The chemical problem at this site on the anti-sigma factor antagonist from Chrysiogenaceae is to cover hydrophobic helical side chains while accommodating the charged and polar groups around them. The binder is a nanobody, numbered sequentially along its chain, as is the target. All structures and binding effects here are computed, and none is measured.

Target sequence: MNKTVKNGVLVYQLAGEIEAKAGKALSSQIKTDLGSVAPSALLNFQDVTYMNSAGLRELIDIVKYCNKSGHKLKISNLPEDIREMFEFTNLTRVFAIFDTESQALASY

Starting nanobody: QVQLQESGGGLVQAGGSLRLSCVASGRTLSKQDYVWFRQAPGKERKFVAAILDSLTLYAESVKGRFTISRDNAKNTVHLQMNSLKPEDTAVYYCHSWRSRGRLYYWGKGTQVTVSS

Modelled complex:
């Protein structure tokens, strides 16, 4: 998992499969980083190849954490099959989703 | 090829209950993600509830009244609908997919009619 700071936002470059283990690792890292490093996070899914319901559960928990703590969490570059999962489950109303990283960064 | 068949619809008075079933048949995986949608006459199809493994999600208009559940042994998903209202009148569709391979399946629907 690669992290950079862009325009005051902590950008996570996610890759590979997001399942229970990877989702929990991401959640822990975000909670640590947002508590001490930056007020906002962006998850870039460009290199993500797969996500299951356990991974999605961890993403939902991260959004809940951010909403409660006043931090902004946004998502960009969803692969089509993952975007469809969000759409089928009506989660596009829960997550701030952008087509590109640049669009997401401009929205802060 | 997976076939989805909804059942359990019918006519019920407001305040009543119905239990919908969606049975998956054919040569497919026993573990899939399921969504119920509904479509009232002349309206767009709308999300009702989803079950993703152990994660359940509900439309705000049905929270507390509807419950989605799964019986993996029977390849069946249920939608328990309590405290039904006339605005719940619609054709209810079951939809299933696999997160890997992007396989999508739709049922033919079952009519639910709630009279006042």
């Amino acid at each position: 998992m690669n992290k950079t700071v862009k325009n005051g936002v902590l950008v996570y470059q996610l890759a590979g499969e997001i399942e229970a283990k990877a989702g929990k690792a991401l959640s822990s890292q975000i909670k640590t980083d947002l508590g001490s490093v930056a007020p906002s996070a962006l998850l870039n899914f460009q290199d993500v190849t797969y996500m299951n319901s356990a991974g999605l559960r961890e993403l939902i928990d991260i959004v809940k954490y951010c909403n409660k703590s006043g931090h902004k969490l946004k998502i960009s570059n969803l692969p089509e099959d993952i975007r469809e999962m969000f759409e089928f489950t009506n989660l596009t109303r829960v997550f701030a989703i952008f087509d590109t990283e640049s669009q997401a960064l401009a929205s802060y | 090829q997976v076939q989805l068949q909804e059942s359990g619809g019918g006519l019920v008075q407001a305040g009543g209950s119905l239990r919908l079933s969606c049975v998956a048949s054919g040569r497919t995986l026993s573990k899939q993600d399921y969504v119920w949608f509904r479509q009232a006459p002349g309206k767009e199809r709308k999300f009702v509830a989803a079950i993703l493994d152990s994660l359940t999600l509900y439309a705000e208009s049905v929270k507390g009244r509807f419950t989605i559940s799964r019986d993996n042994a029977k390849n069946t998903v249920h939608l328990q609908m309590n405290s039904l209202k006339p605005e719940d009148t619609a054709v209810y569709y079951c939809h299933s997919w696999r997160s890997r391979g992007r396989l999508y399946y739709w049922g033919k629907g079952t009519q639910v009619t709630v009279s006042s």

Each trial alters the parent sequence, meaning the best design so far, and is compared with it.

The first trial combines L52Q in CDR2 with R102H in CDR3. Leu52 rests against target Thr89, and Arg102 against target Asp81. When binding is assessed, the variant is predicted to bind less strongly than the parent sequence. No reliable pose emerges, so neither replacement can be singled out.

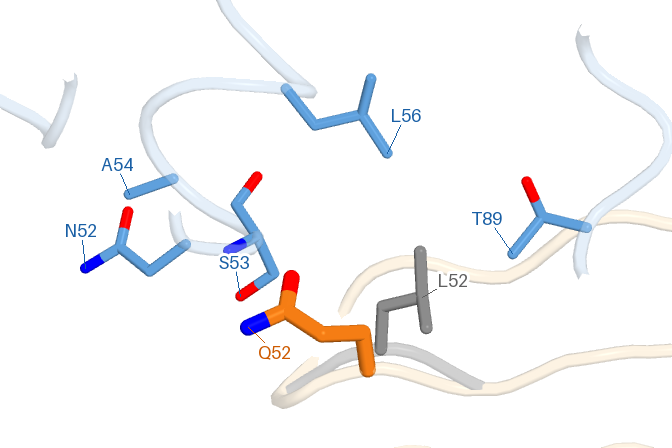
L52Q overlaid on the earlier pose near Asn52, Ser53, Leu56 and Thr89, with the old side chain gray, the new one orange and target residues blue. These views use one predicted model apiece and draw its polar contacts as dashes; the text follows the consensus of the predictions, so the two can differ.

Next come A50L in CDR2 and W97I in CDR3. Ala50 grazes target Thr89, while Trp97 lies against target Phe88 and Thr89. This variant is expected to show weaker binding than the parent sequence. Its placement is uncertain; crowding at position 50 or loss of the broad indole could be responsible.

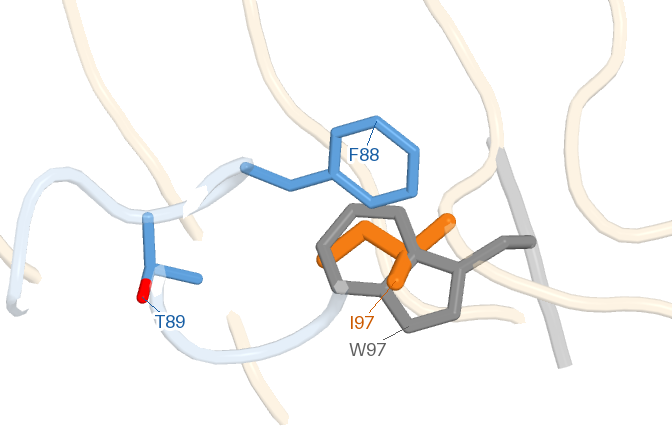
W97I overlaid on the earlier pose beside target Phe88 and Thr89.

W97F is then paired with Y104E, also in CDR3. Trp97 covers target Phe88 and Thr89; Tyr104 touches Phe88 and hydrogen-bonds to target Glu84. With this pair, predicted binding suffers. There is no dependable pose. A carboxylate might repel Glu84, but the smaller ring at 97 could also matter.

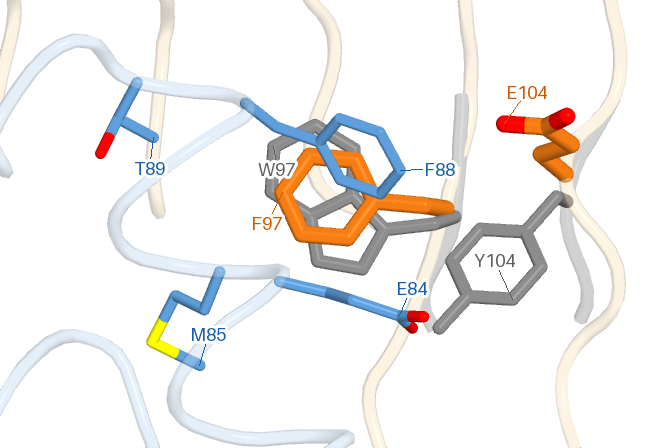
W97F and Y104E overlaid on the earlier pose near target Glu84, Met85, Phe88 and Thr89.

Y104H alone replaces that tyrosine beside target Glu84 and Phe88. The variant is predicted to bind more strongly than the parent sequence. Histidine keeps both interactions, while binder Arg102 gains a salt bridge to target Glu80 and binder Val35 loses its hold on Phe88. The smaller polar ring may let the loop settle better. Y104H is carried forward.

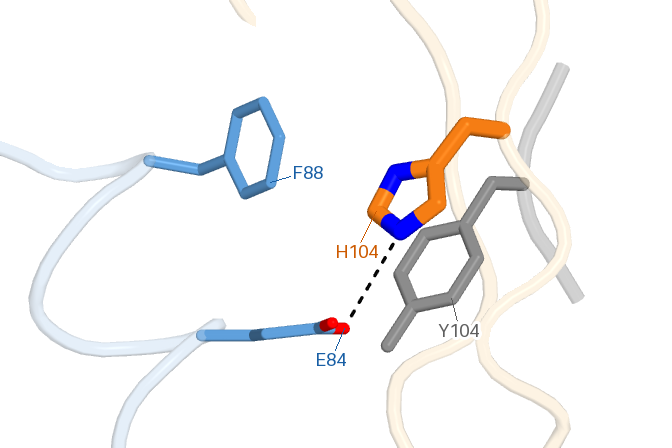
Y104H beside target Glu84 and Phe88.

The next trial joins S54D in CDR2 to G101S in CDR3. Ser54 hydrogen-bonds to target Arg57, and Gly101 has no lasting contact. The variant is expected to show stronger binding than the parent sequence. Asp54 forms a salt bridge with Arg57, Ser101 stays unengaged, and binder Trp97 loses contact with target Phe88 and Thr89. Charge pairing is a plausible cause, though untested separately. Both replacements are kept.

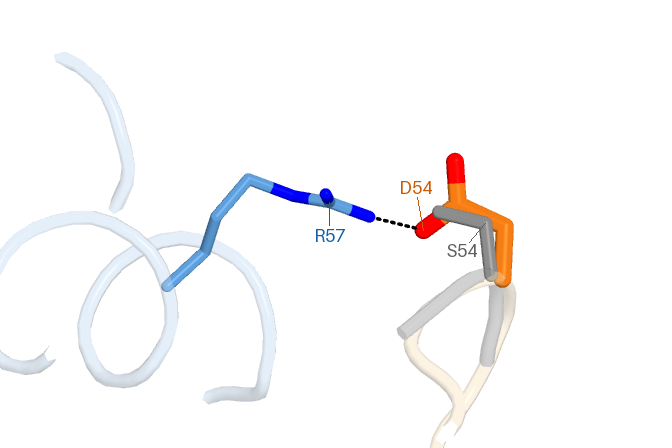
S54D beside target Arg57.

V35R alters a CDR1 valine that only brushes target Phe88. Here, predicted binding suffers greatly. No trustworthy pose results, perhaps because a long, charged side chain fits poorly so near the phenyl ring.

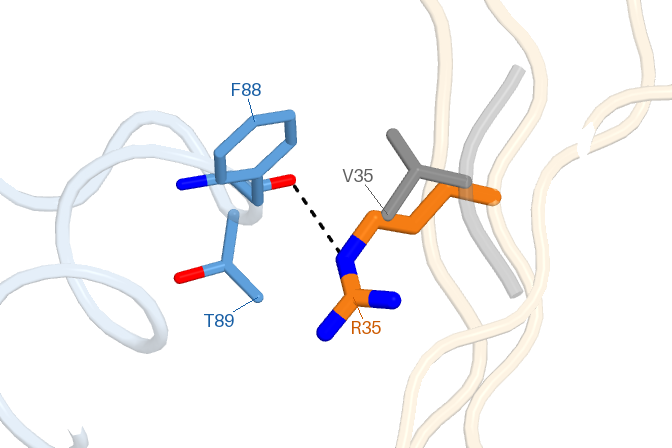
V35R near target Phe88 and Thr89.

D33Y replaces a CDR1 aspartate with no persistent target contact. The variant is predicted to bind far more strongly than the parent sequence. Tyr33 hydrogen-bonds to the backbone of target Ser53 and lies against Ser53 and Met85. Binder Trp97 regains target Phe88, and binder Asp54 and Ser99 add hydrogen bonds to target Arg57 and Tyr50, respectively. The ring probably fills unused space while its hydroxyl anchors it. D33Y joins the parent sequence.

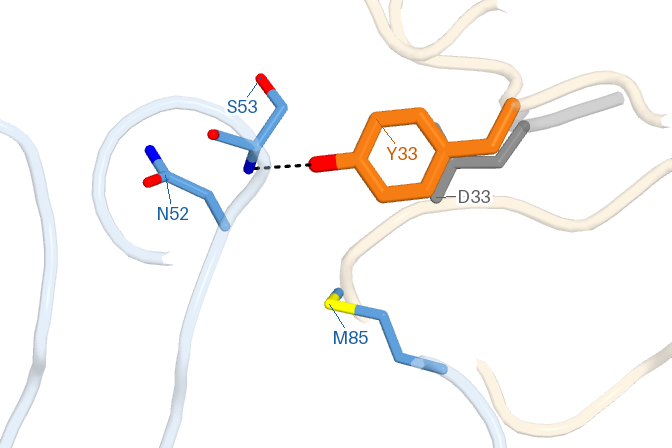
D33Y near target Asn52, Ser53 and Met85.

L52F comes together with R100K in CDR3. Leu52 touches target Thr89; Arg100 leans on target Tyr50 and forms salt bridges with Glu17 and Glu19. The variant is expected to show much weaker binding than the parent sequence. Phe52 meets target Asn52 and Ser53 instead, and binder Tyr33 loses Ser53. Lys100 keeps Tyr50 and makes a backbone hydrogen bond to target Asp81, but drops the salt bridges. Phe52 may displace Tyr33, though the replacements are not separated.

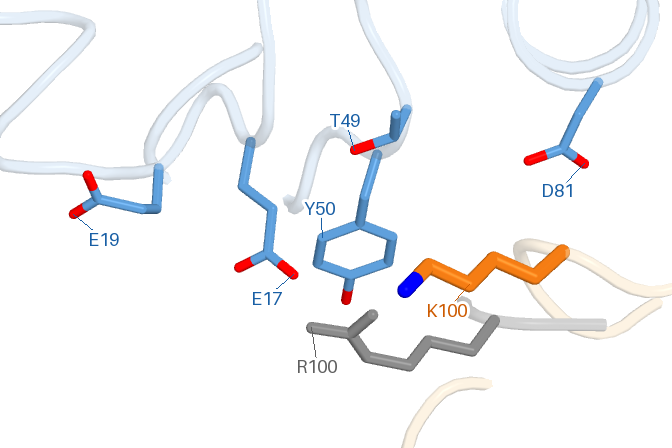
R100K near target Glu17, Glu19, Thr49, Tyr50 and Asp81.

Y33M and A50P follow, replacing the tyrosine on target Ser53 and Met85 and the alanine skimming target Thr89. For this pair, predicted binding suffers badly. Both new residues meet Thr89, which binder Leu52 and Leu57 no longer touch. The missing tyrosine hydrogen bond and a backbone constrained by proline are both possible causes.

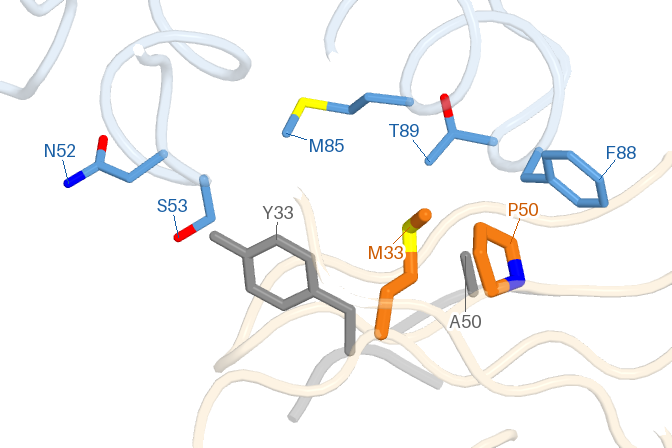
Y33M and A50P near target Asn52, Ser53, Met85, Phe88 and Thr89.

R100G removes the arginine that engages target Glu17, Glu19 and Tyr50. The variant is predicted to bind more strongly than the parent sequence. Glycine only skims target Tyr50 and Asp81, and the salt bridge from binder Arg102 to target Glu80 also disappears. The contacts do not explain the gain, though added loop freedom might. R100G is retained.

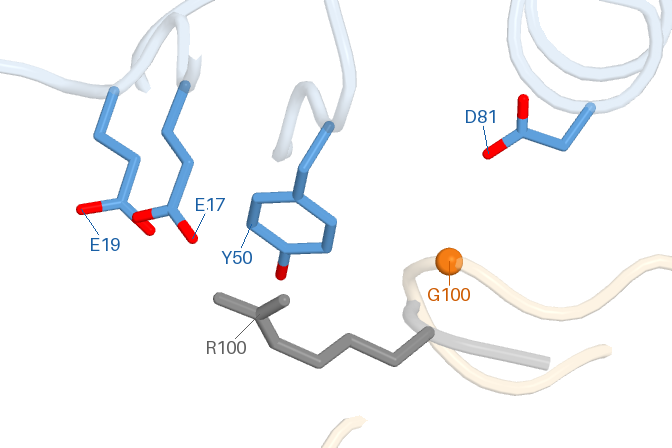
R100G near target Glu17, Glu19, Tyr50 and Asp81.

Y33H returns to the tyrosine that spans target Ser53 and Met85. The variant is expected to show weaker binding than the parent sequence. Histidine makes only glancing contact with either, and binder Ser99 loses its hydrogen bond to target Tyr50. The shorter side chain seems unable to reach the Ser53 backbone.

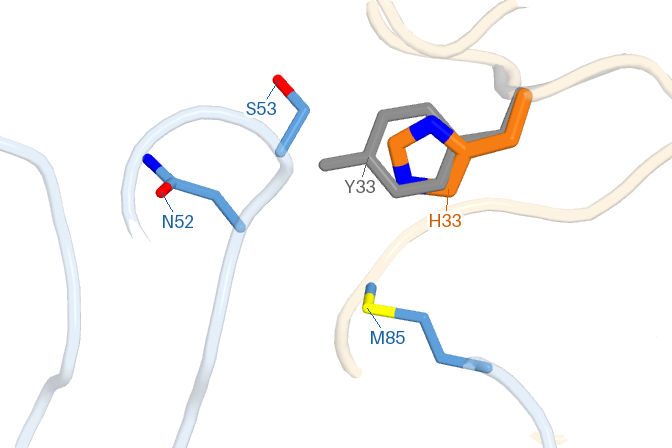
Y33H near target Asn52, Ser53 and Met85.

Y33F removes just the hydroxyl from the ring lying against target Ser53 and Met85. On this replacement, predicted binding suffers sharply. Phenylalanine keeps Met85 but loses Ser53, while binder Arg102 trades contact with target Asp81 for a salt bridge to Glu80. This suggests that the hydroxyl's hydrogen bond is central to what tyrosine contributes.

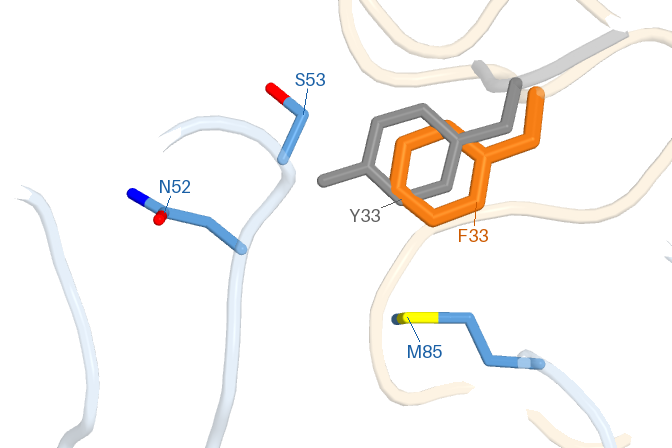
Y33F near target Asn52, Ser53 and Met85.

Y33R puts a flexible cation in place of the same tyrosine on target Ser53 and Met85. The variant is predicted to bind far less strongly than the parent sequence. Arginine touches Met85 but hydrogen-bonds to the backbone of target Met51 instead. Despite new contacts elsewhere, binder Ser99 loses its bond to target Tyr50, and binder Arg102 leaves target Glu80 and Asp81. A donor apparently needs the proper geometry here.

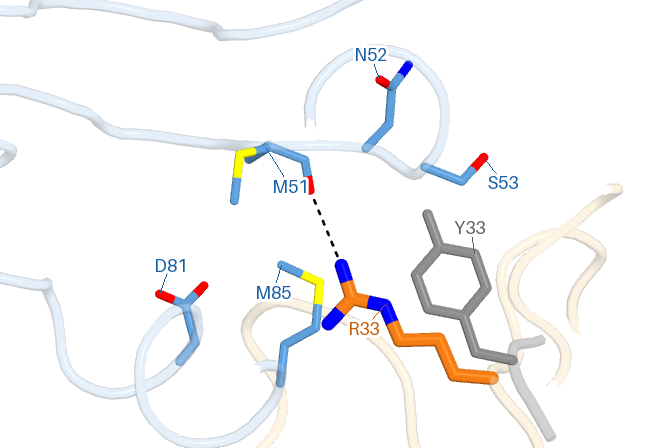
Y33R near target Met51, Asn52, Ser53, Asp81 and Met85.

S99N alters a CDR3 serine that touches and hydrogen-bonds to target Tyr50. The variant is expected to show binding on par with the parent sequence. Asparagine keeps both interactions and adds a hydrogen bond to the target's Met51 backbone, but binder Tyr33 loses target Met85. These changes may cancel, and Ser99 stays.

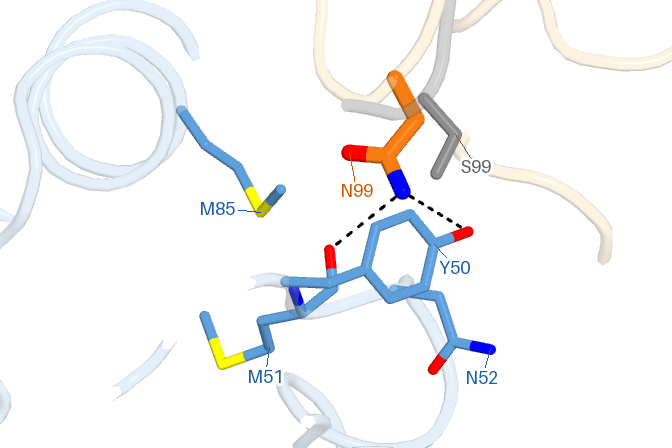
S99N near target Tyr50, Met51, Asn52 and Met85.

H104A truncates the histidine that hydrogen-bonds to target Glu84 and lies against Phe88. With alanine, predicted binding suffers severely. The complex has no dependable pose, plausibly because a methyl group offers neither a donor nor a ring.

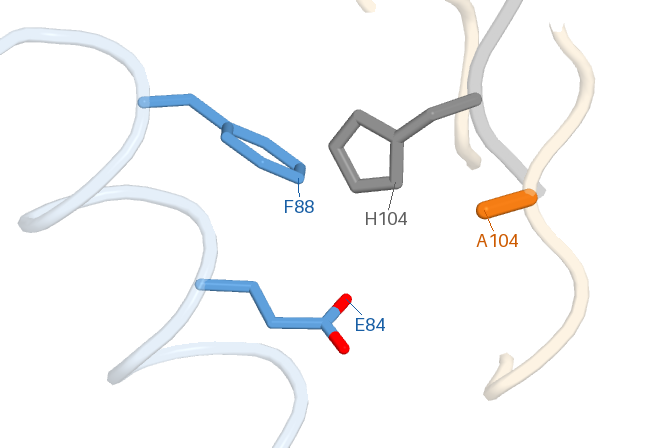
H104A beside target Glu84 and Phe88.

L57G removes the CDR2 side chain resting on target Thr89 and Leu91. The variant is predicted to bind far less strongly than the parent sequence. Its position on the target is unresolved. Glycine probably leaves this patch uncovered and may loosen the binder's backbone.

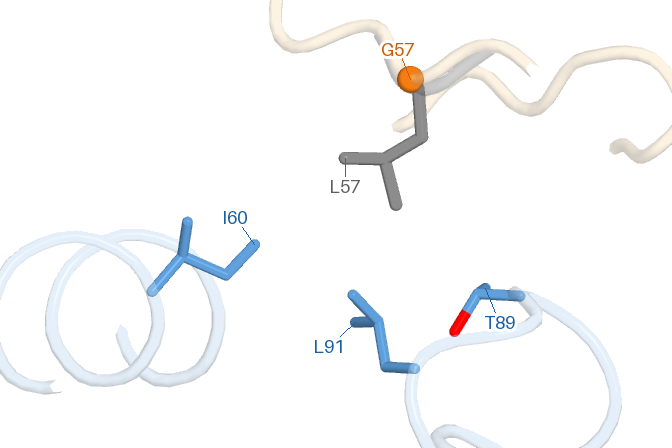
L57G overlaid on the earlier pose near target Ile60, Thr89 and Leu91.

L55F enlarges a CDR2 leucine nestled against target Leu56, Arg57 and Ile60. The variant is expected to show weaker binding than the parent sequence. Phenylalanine keeps Arg57 and Ile60 but loses Leu56, suggesting that a flat ring fits this helix face less well than a branched chain.

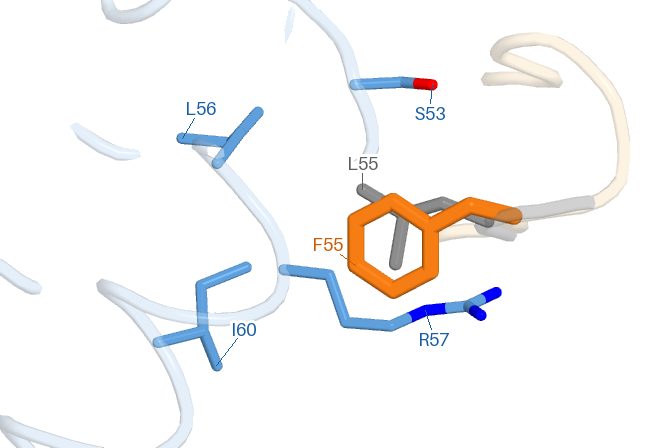
L55F near target Ser53, Leu56, Arg57 and Ile60.

The best design overall carries D33Y, S54D, R100G, G101S and Y104H. It is predicted to bind far more strongly than the starting nanobody, and its interface is modelled with confidence.

Final sequence: QVQLQESGGGLVQAGGSLRLSCVASGRTLSKQYYVWFRQAPGKERKFVAAILDDLTLYAESVKGRFTISRDNAKNTVHLQMNSLKPEDTAVYYCHSWRSGSRLHYWGKGTQVTVSS

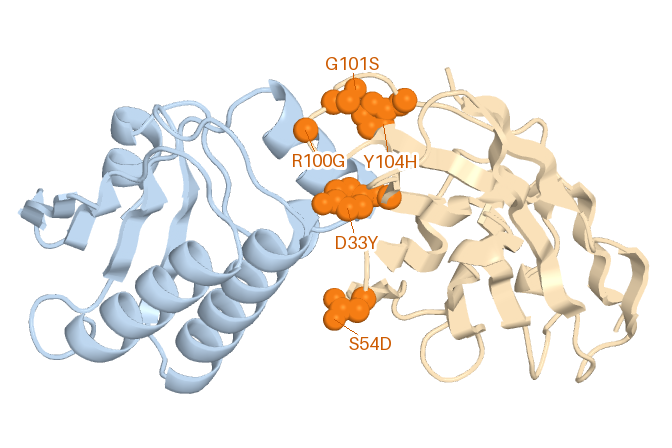
The whole final complex, with the target pale blue, the binder pale orange and side chains that differ from the start as orange spheres.

The predictions favor a binder that covers the target's Met85, Phe88, Thr89 and Leu91 and secures the edges with well-placed polar groups. Binder position 33 wants tyrosine, whose ring meets Met85 while it hydrogen-bonds to the target's Ser53 backbone. Position 104 favors histidine, serving both target Glu84 and Phe88. Leucines suit position 57, over target Thr89 and Leu91, and position 55, against target Leu56 and Ile60. Binder Asp54 complements target Arg57, and binder Leu52 and Trp97 appear worth keeping, although all of these were changed only in pairs. Serine or asparagine at 99 serves target Tyr50, and glycine is preferred to arginine at 100, so salt bridges to target Glu17 and Glu19 seem dispensable. The predictions discourage arginine at binder position 35, phenylalanine at 55, stripping the side chains at 57 or 104, and every substitute tried for Tyr33.